Scientist: The target is a long-chain-fatty-acid–CoA ligase from Chromadorea, possibly just one domain of it: MWLPNGALRIIDRKKHFFKLAQGDFVSPEQVENVYVQHPLVNQIFVDGLRTETYLVAIAVVSLQHIHQLLSQKQMNYTAEEDILGSAAVRNLVIEELRRFGTSKGLNSLEQIKNIALVTEEFTAENGLLTPTLKIRRHQMKRLYEKTIARLYTEGALC

The starting design is a 65-residue minibinder: SEEEEVRELLRELLRYARRLIRRRASRARRERVARIIMDFVEDNEEYIDEELLREAARVVRRLLQ

Predicted starting complex, target first:
Amino acid sequence: MWLPNGALRIIDRKKHFFKLAQGDFVSPEQVENVYVQHPLVNQIFVDGLRTETYLVAIAVVSLQHIHQLLSQKQMNYTAEEDILGSAAVRNLVIEELRRFGTSKGLNSLEQIKNIALVTEEFTAENGLLTPTLKIRRHQMKRLYEKTIARLYTEGALC
Amino acid sequence: SEEEEVRELLRELLRYARRLIRRRASRARRERVARIIMDFVEDNEEYIDEELLREAARVVRRLLQ
């Protein structure tokens, strides 16, 4: 709890939504709440920029479900390959999440177009979650600043 | 000021919502935007005057029709 003068009642007024370059408002929490239901996703952070027309994400993924997806697509990887960094793997995850999100009523502006896949969980102990286990968005942006910039520089995966 | 920023942002949200209504956005999309507006109003009630609050309520009702 923080106590700025007279602002105590607005602690959560910073609920994040953002306006994309084309003028659409998106709640990242609403998008995250859909995608976290997918078996591939253990946790997900969705981000958008006022200068960009699409969303990106940092997803903590289930390696078990990633390998199941790769096997279904007959994609063979050695144990030494950077599977999670592979654009091909990342695109498969985006396609899977797009199908899932559409089935749950997300429209095209609410789809993520590039993604970073990680295995390190977001926790209160590592400073990425609040004590009530909500994502600390400014901390996520700070930690993943270079990654998010790279996702946008790469552009939408397809 | 913080009060001016909150009111300006709410007006932007309401203009956006009216566009969704005019363009016959899907029910699911309209419901998501209605929730954005309702949450923002609840979180910032002290900065929102009665006239703007009534306007927001009307727009939310139209979104949810």
């Amino acid at each position: 709890m923080w106590l700025p003068n007279g602002a105590l009642r607005i602690i959560d007024r910073k609920k994040h939504f953002f306006k994309l370059a084309q003028g659409d408002f998106v709640s990242p929490e609403q998008v995250e709440n859909v995608y976290v239901q997918h078996p591939l996703v253990n946790q997900i952070f969705v981000d958008g920029l006022r200068t960009e027309t699409y969303l990106v994400a940092i997803a903590v993924v289930s390696l078990q479900h990633i390998h199941q997806l790769l096997s279904q697509k007959q994609m063979n990887y050695t144990a030494e390959e950077d599977i999670l960094g592979s654009a091909a793997v990342r695109n498969l995850v985006i396609e899977e999440l797009r199908r899932f999100g559409t089935s749950k009523g997300l429209n095209s502006l609410e789809q993520i177009k590039n993604i970073a896949l990680v295995t390190e969980e977001f926790t209160a102990e590592n400073g990425l979650l609040t004590p009530t286990l909500k994502i600390r968005r400014h901390q996520m942006k700070r930690l993943y600043e270079k990654t998010i910039a790279r996702l946008y520089t790469e552009g939408a995966l397809c | 000021s913080e009060e001016e920023e909150v009111r300006e942002l709410l007006r932007e949200l309401l203009r956006y919502a009216r566009r969704l209504i005019r363009r016959r956005a899907s029910r699911a999309r309209r419901e998501r935007v209605a929730r954005i507006i309702m949450d923002f109003v609840e979180d910032n009630e002290e900065y929102i005057d009665e006239e703007l609050l009534r306007e927001a309520a009307r727009v939310v009702r139209r979104l949810l029709q």

How does it sit?

Colleague: Everything here, structures and outcomes alike, is computed for the binding interface rather than measured. Two binder helices meet the target. On helix 1, L9 and L13 lie against target F17, with L13 also reaching F25. Binder E12 forms a salt bridge with target K19, and Y16 hydrogen-bonds to target D24. On helix 2, I36 and F40 also meet F17, while R29 and R32 both pair with target E110.

Scientist: Were the binder to carry R29Q, how would it fare?

Colleague: It is predicted to do worse than the start. On helix 2, R29 hydrogen-bonds to the backbone of target F25 and lies against E110, pairing with its charge. The mutant has no reliable pose, so its contacts are unknown, but glutamine may be too short to span those partners.

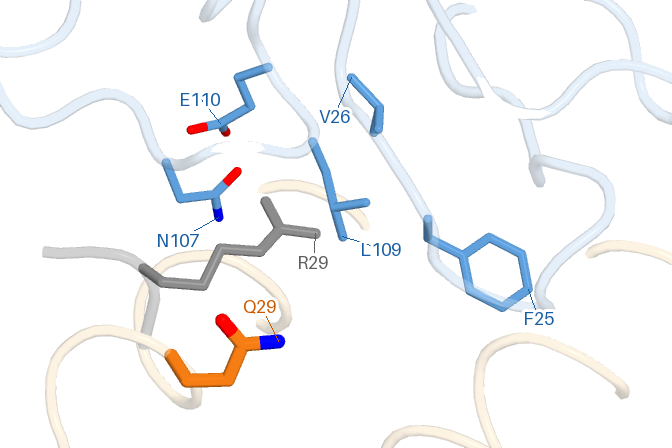
R29Q near target F25, L109 and E110, with the old side chain gray, the new one orange and target residues blue. Throughout, dashed lines are the polar contacts of just the one model drawn; the discussion ignores those that don't recur across predictions.

Scientist: How does binding shift, if at all, with N44D?

Colleague: No real shift is predicted. Neither asparagine nor aspartate at this helix 2 position keeps a steady contact with the target, so the added charge seems to have nothing to act on.

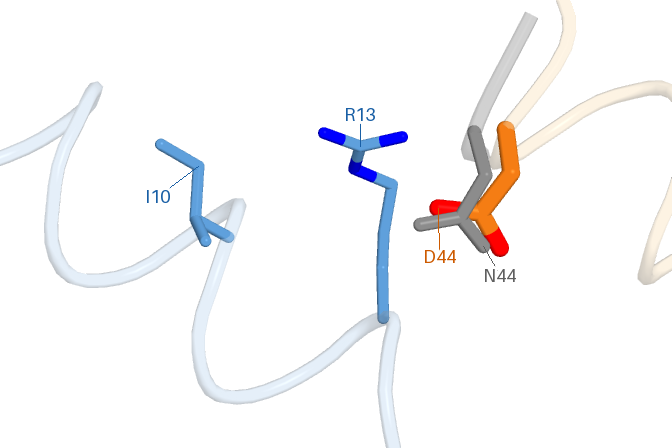
N44D with target I10 and R13.

Scientist: Would L9Y be worth keeping?

Colleague: No, predicted binding declines. Binder L9, on helix 1, makes a hydrophobic contact with target F17, and with tyrosine there the binder can't be placed with confidence. A rigid ring may fit poorly where leucine sits.

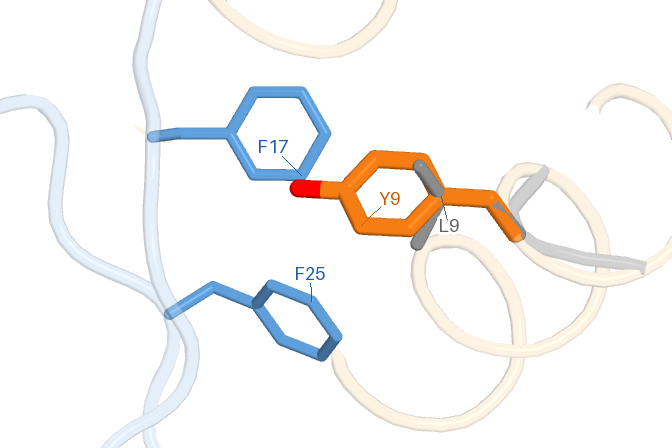
L9Y laid onto the earlier design's pose, with target F17 and F25.

Scientist: Does R29A weaken or strengthen the grip?

Colleague: It is expected to weaken it, and the pose is again uncertain. Alanine can neither hydrogen-bond to the backbone of target F25 through its side chain nor cover E110. Together with glutamine, that suggests the position needs a large side chain.

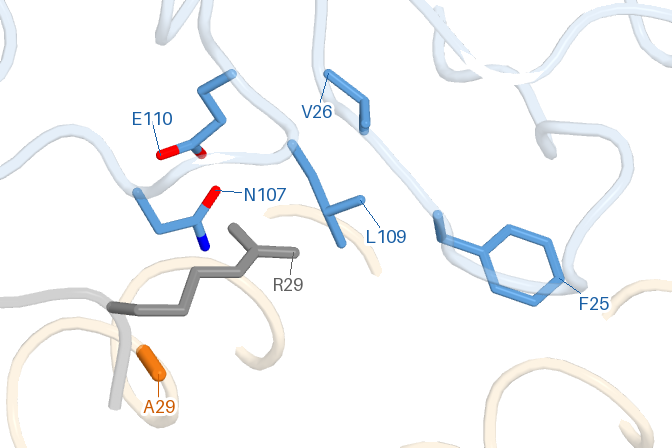
R29A with target F25, L109 and E110.

Scientist: How would A28M compare with the running best?

Colleague: It is likely worse, by the prediction. Binder A28, on helix 2, only grazes G105 in a target loop, and the mutant finds no dependable placement. Methionine might crowd that loop, though so faint a contact explains little.

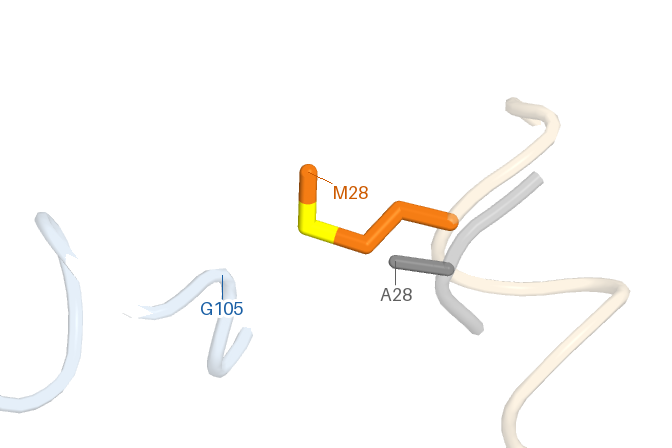
A28M beside target G105.

Scientist: Which way does binding move with I36M?

Colleague: Predicted binding shifts upward, and this mutant becomes the running best. On helix 2, I36 rests against target F17, V26 and S27. Methionine keeps all three and adds F25. Its longer, unbranched side chain probably threads farther into the hydrophobic patch formed by the two phenylalanines.

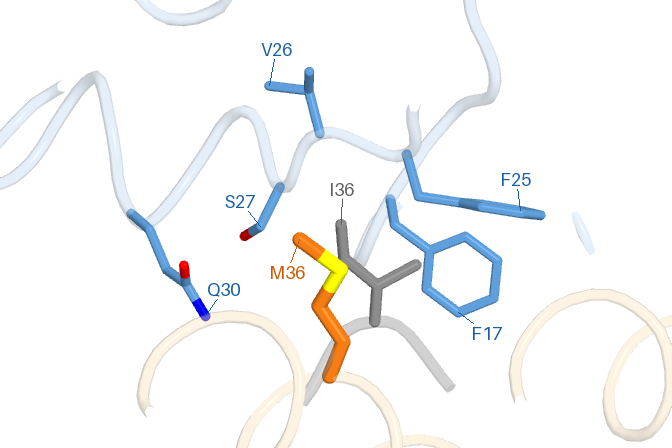
I36M among target F17, F25, V26 and S27.

Scientist: With M36 carried forward, is F40Y worth adopting?

Colleague: Not especially; predicted binding hardly changes. Either ring at this helix 2 position leans on target F17, and the hydroxyl gains no partner. Binder D43 loses a contact it has with target K14 in the running best, at no apparent cost.

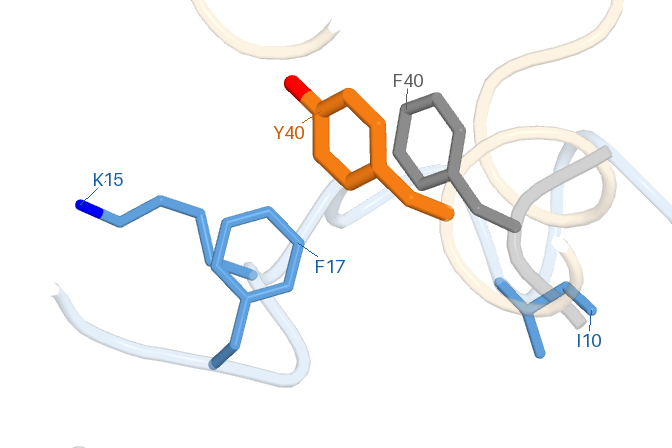
F40Y with target I10, K15 and F17.

Scientist: What does L9F do to the grip?

Colleague: It weakens it greatly in the prediction. Leucine's contact with target F17 gives way to an unresolved pose. Phenylalanine has no hydroxyl, so the trouble it shares with tyrosine is more plausibly the ring's bulk and shape than polarity.

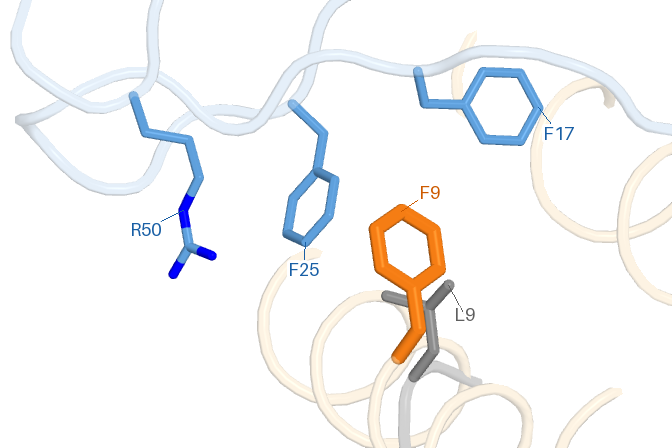
L9F with target F17, F25 and R50.

Scientist: Were the binder to carry S26E, where would it stand?

Colleague: It is predicted to be on par with the running best. Binder S26 lies in a loop, with no lasting target contact. Glutamate just brushes target N107, apparently too lightly to matter.

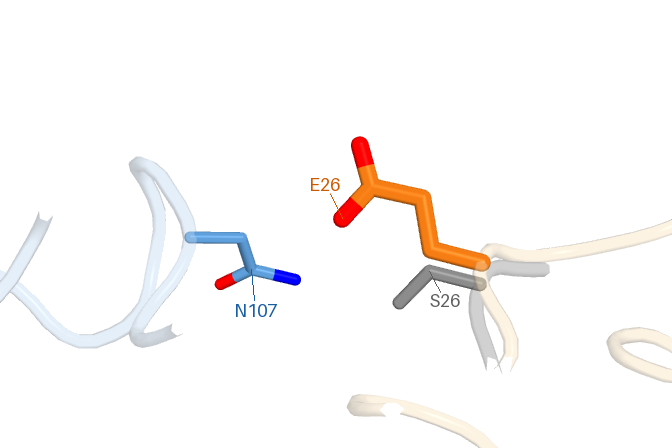
S26E beside target N107.

Scientist: Does binding shift with E12Q?

Colleague: It shifts downward, as modelled. On helix 1, E12 lies against target K19 and F25 and forms a salt bridge with the lysine. Glutamine is about the same size but neutral, and it only skims both residues. That points to the negative charge as what holds this contact together.

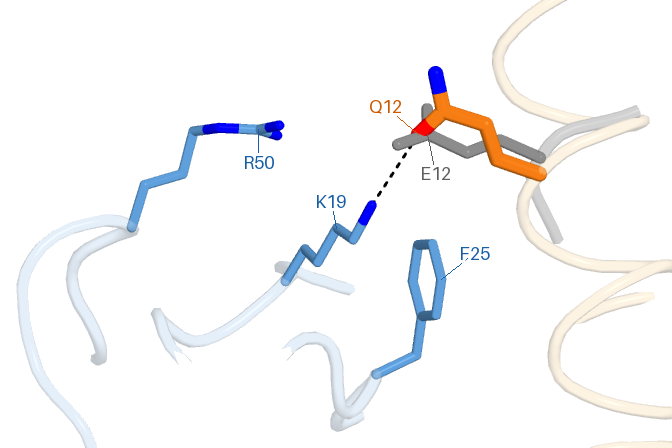
E12Q with target K19, F25 and R50.

Scientist: If F40D were adopted, would it be worth keeping?

Colleague: Not especially; computed binding stays about level. Aspartate still touches target F17, while binder D43 again loses target K14. The contacts don't explain why swapping a ring for a small acid costs so little, but position 40 seems tolerant.

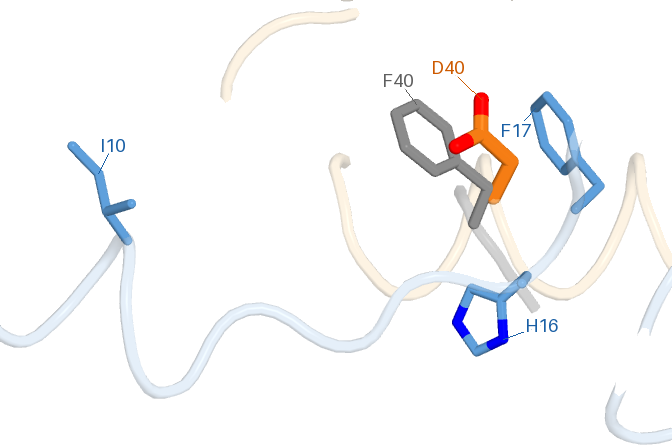
F40D with target I10, H16 and F17.

Scientist: Does M36Y loosen or tighten the hold?

Colleague: It is predicted to loosen it sharply. M36 nestles among target F17, F25, V26 and S27, whereas the tyrosine mutant has no trustworthy pose. A space that accepts isoleucine and favors flexible methionine probably can't accommodate a broad, stiff ring.

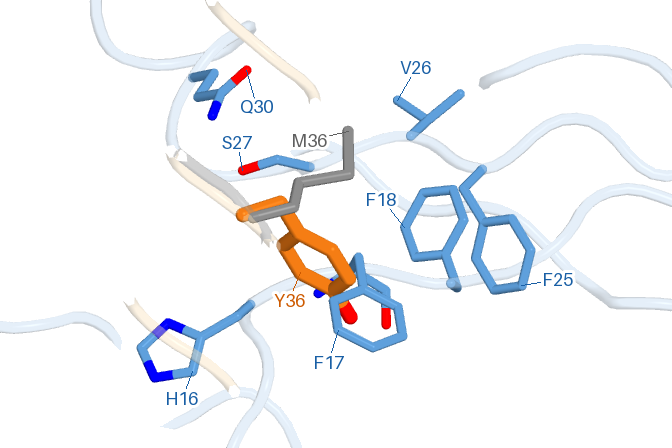
M36Y laid onto the earlier design's pose, with target F17, F25, V26 and S27.

Scientist: How would the binder fare with L9Q?

Colleague: It is expected to fall behind the running best. Leucine's contact with target F17 disappears, and glutamine makes no steady one in its place. With the two aromatic mutants, this suggests position 9 needs both hydrophobicity and modest size.

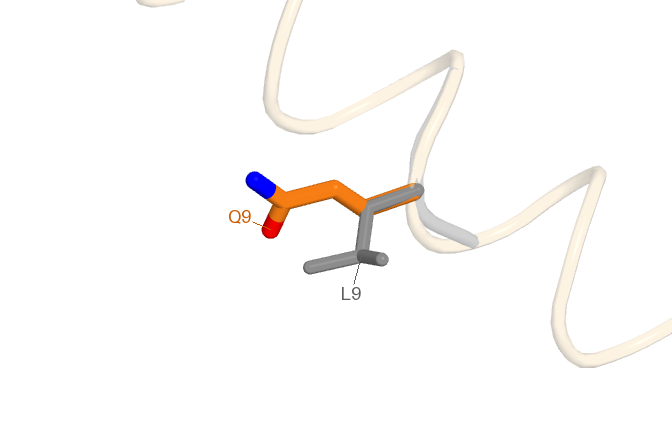
L9Q, with the old binder laid onto the new pose and no target residue close enough to be drawn.

Scientist: How does binding respond to N44D now that M36 is present?

Colleague: Again, no real shift is predicted. Here N44 lightly touches target K14, and aspartate turns that into a salt bridge. However, neighboring binder D43 loses its own contact with K14, so the lysine may simply be trading partners.

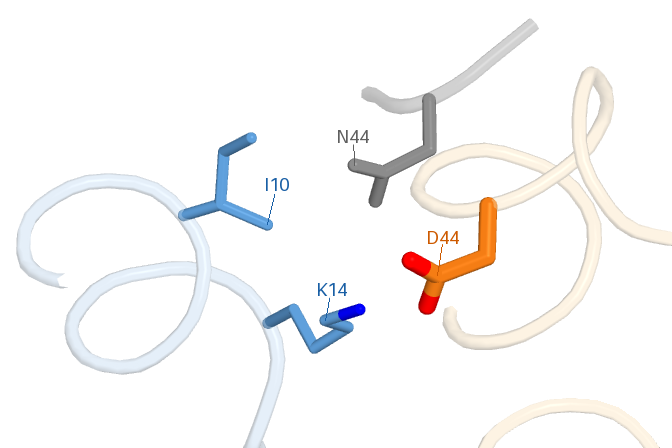
N44D with target I10 and K14.

Scientist: Is Y16W a substitution to keep?

Colleague: No, predicted binding drops steeply. On helix 1, Y16 hydrogen-bonds to target D24 and lies against both D24 and F25, on a strand. With tryptophan, the binder's placement becomes doubtful. The larger ring lacks the hydroxyl and may also crowd the strand; this mutant can't separate the two effects.

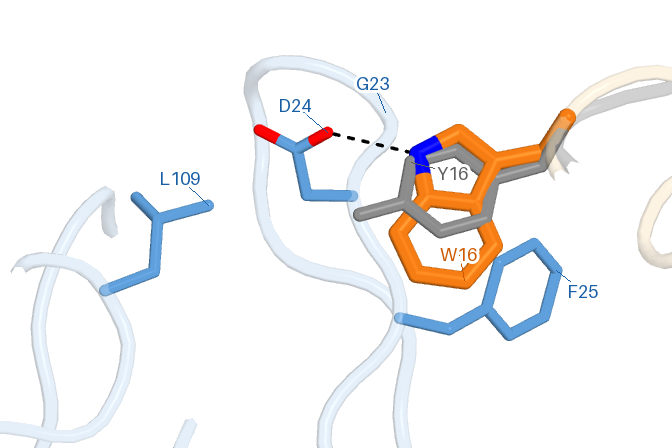
Y16W with target G23, D24, F25 and L109.

Scientist: Does E12D weaken or strengthen the grip?

Colleague: It is predicted to strengthen it, making this mutant the running best. Aspartate keeps the salt bridge with target K19 and the contact with F25, though it no longer lies against the lysine as glutamate does. The contacts don't show why that helps. Perhaps a shorter acid gives up less flexibility in forming the same pair.

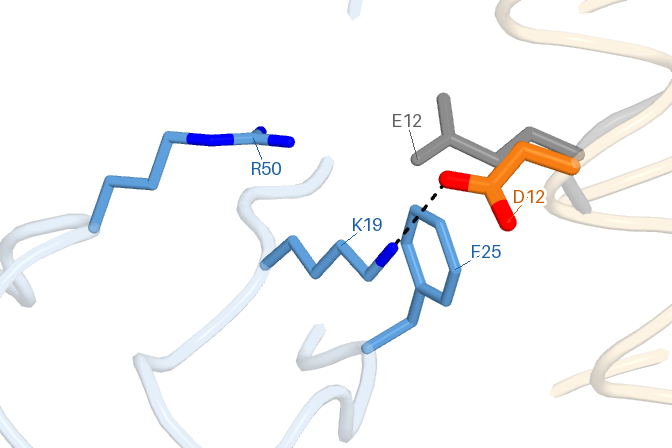
E12D with target K19, F25 and R50.

Scientist: Were the binder to carry R29Y on top of D12 and M36, how would it fare?

Colleague: Far better in the prediction, so it takes over as the running best. Before the substitution, R29 hydrogen-bonds to the backbone of target F25, touches L109 and forms a salt bridge with E110. Tyrosine keeps the hydrogen bond and lies against both L109 and E110, without the salt bridge. The charge is therefore dispensable. What glutamine and alanine lack is probably the reach and bulk to do both jobs, which a ring with a hydroxyl at its tip supplies.

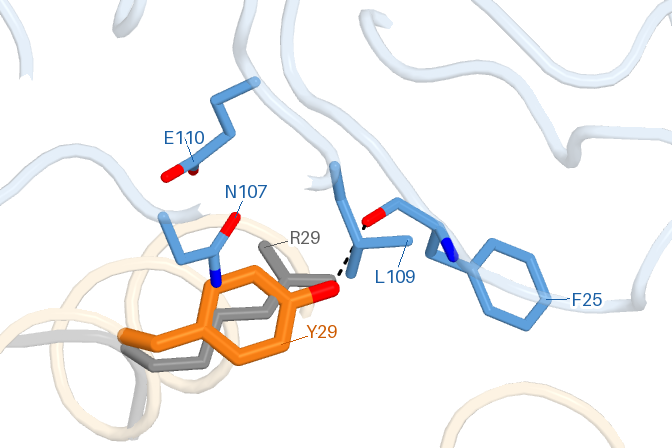
R29Y with target F25, N107, L109 and E110.

Scientist: How does binding shift, if at all, with A17G?

Colleague: It stays about where it is, as computed. Neither alanine nor glycine at this helix 1 position keeps a target contact. Glycine generally destabilizes helices, but no cost shows at the interface, and the running best keeps alanine.

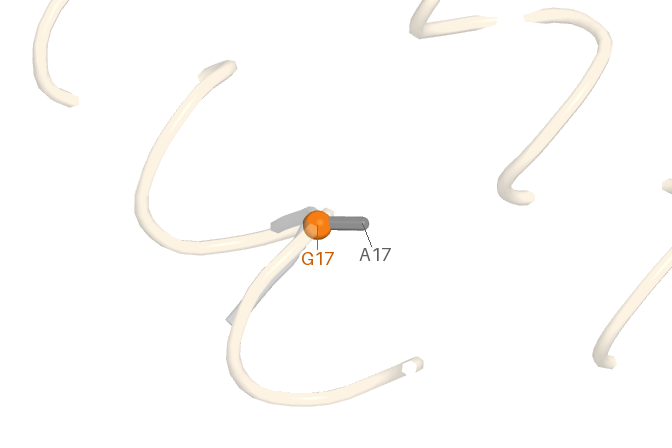
A17G, with no target residue close enough to be drawn.

Scientist: Which design comes out best overall?

Colleague: The one carrying I36M, E12D and R29Y: SEEEEVRELLRDLLRYARRLIRRRASRAYRERVARMIMDFVEDNEEYIDEELLREAARVVRRLLQ

It is predicted to bind far better than the start, and its modelled interface is confident.

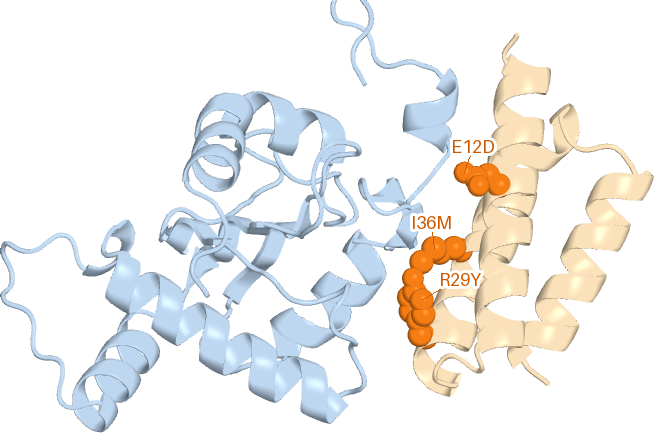
The final complex, with the target pale blue, the binder pale orange and the side chains changed by E12D, R29Y and I36M as orange spheres.

Scientist: So what does this target want from a binder?

Colleague: The predictions favor close, well-sized hydrophobic contact with target F17 and F25, with polar anchors around it. Binder L9, L13 and M36 cover that patch. Position 9 does best with leucine among the residues tried, and position 36 with long, flexible methionine.

For the anchors, they favor an acid at binder position 12 facing target K19, preferably aspartate, and tyrosine at 16 to hydrogen-bond with target D24. Tyrosine at 29 brings the largest predicted gain, reaching the backbone of target F25 while covering L109 and E110. Binder R32 also ties into target Q30, G105, L106 and E110, though neither it nor L13 is tested by substitution. Binder positions 17, 26, 40 and 44 tolerate the changes tried, without gain.

The predictions argue against aromatic rings at binder positions 9 and 36, glutamine at 9 or 12, tryptophan at 16, methionine at 28, and smaller side chains such as alanine or glutamine at 29.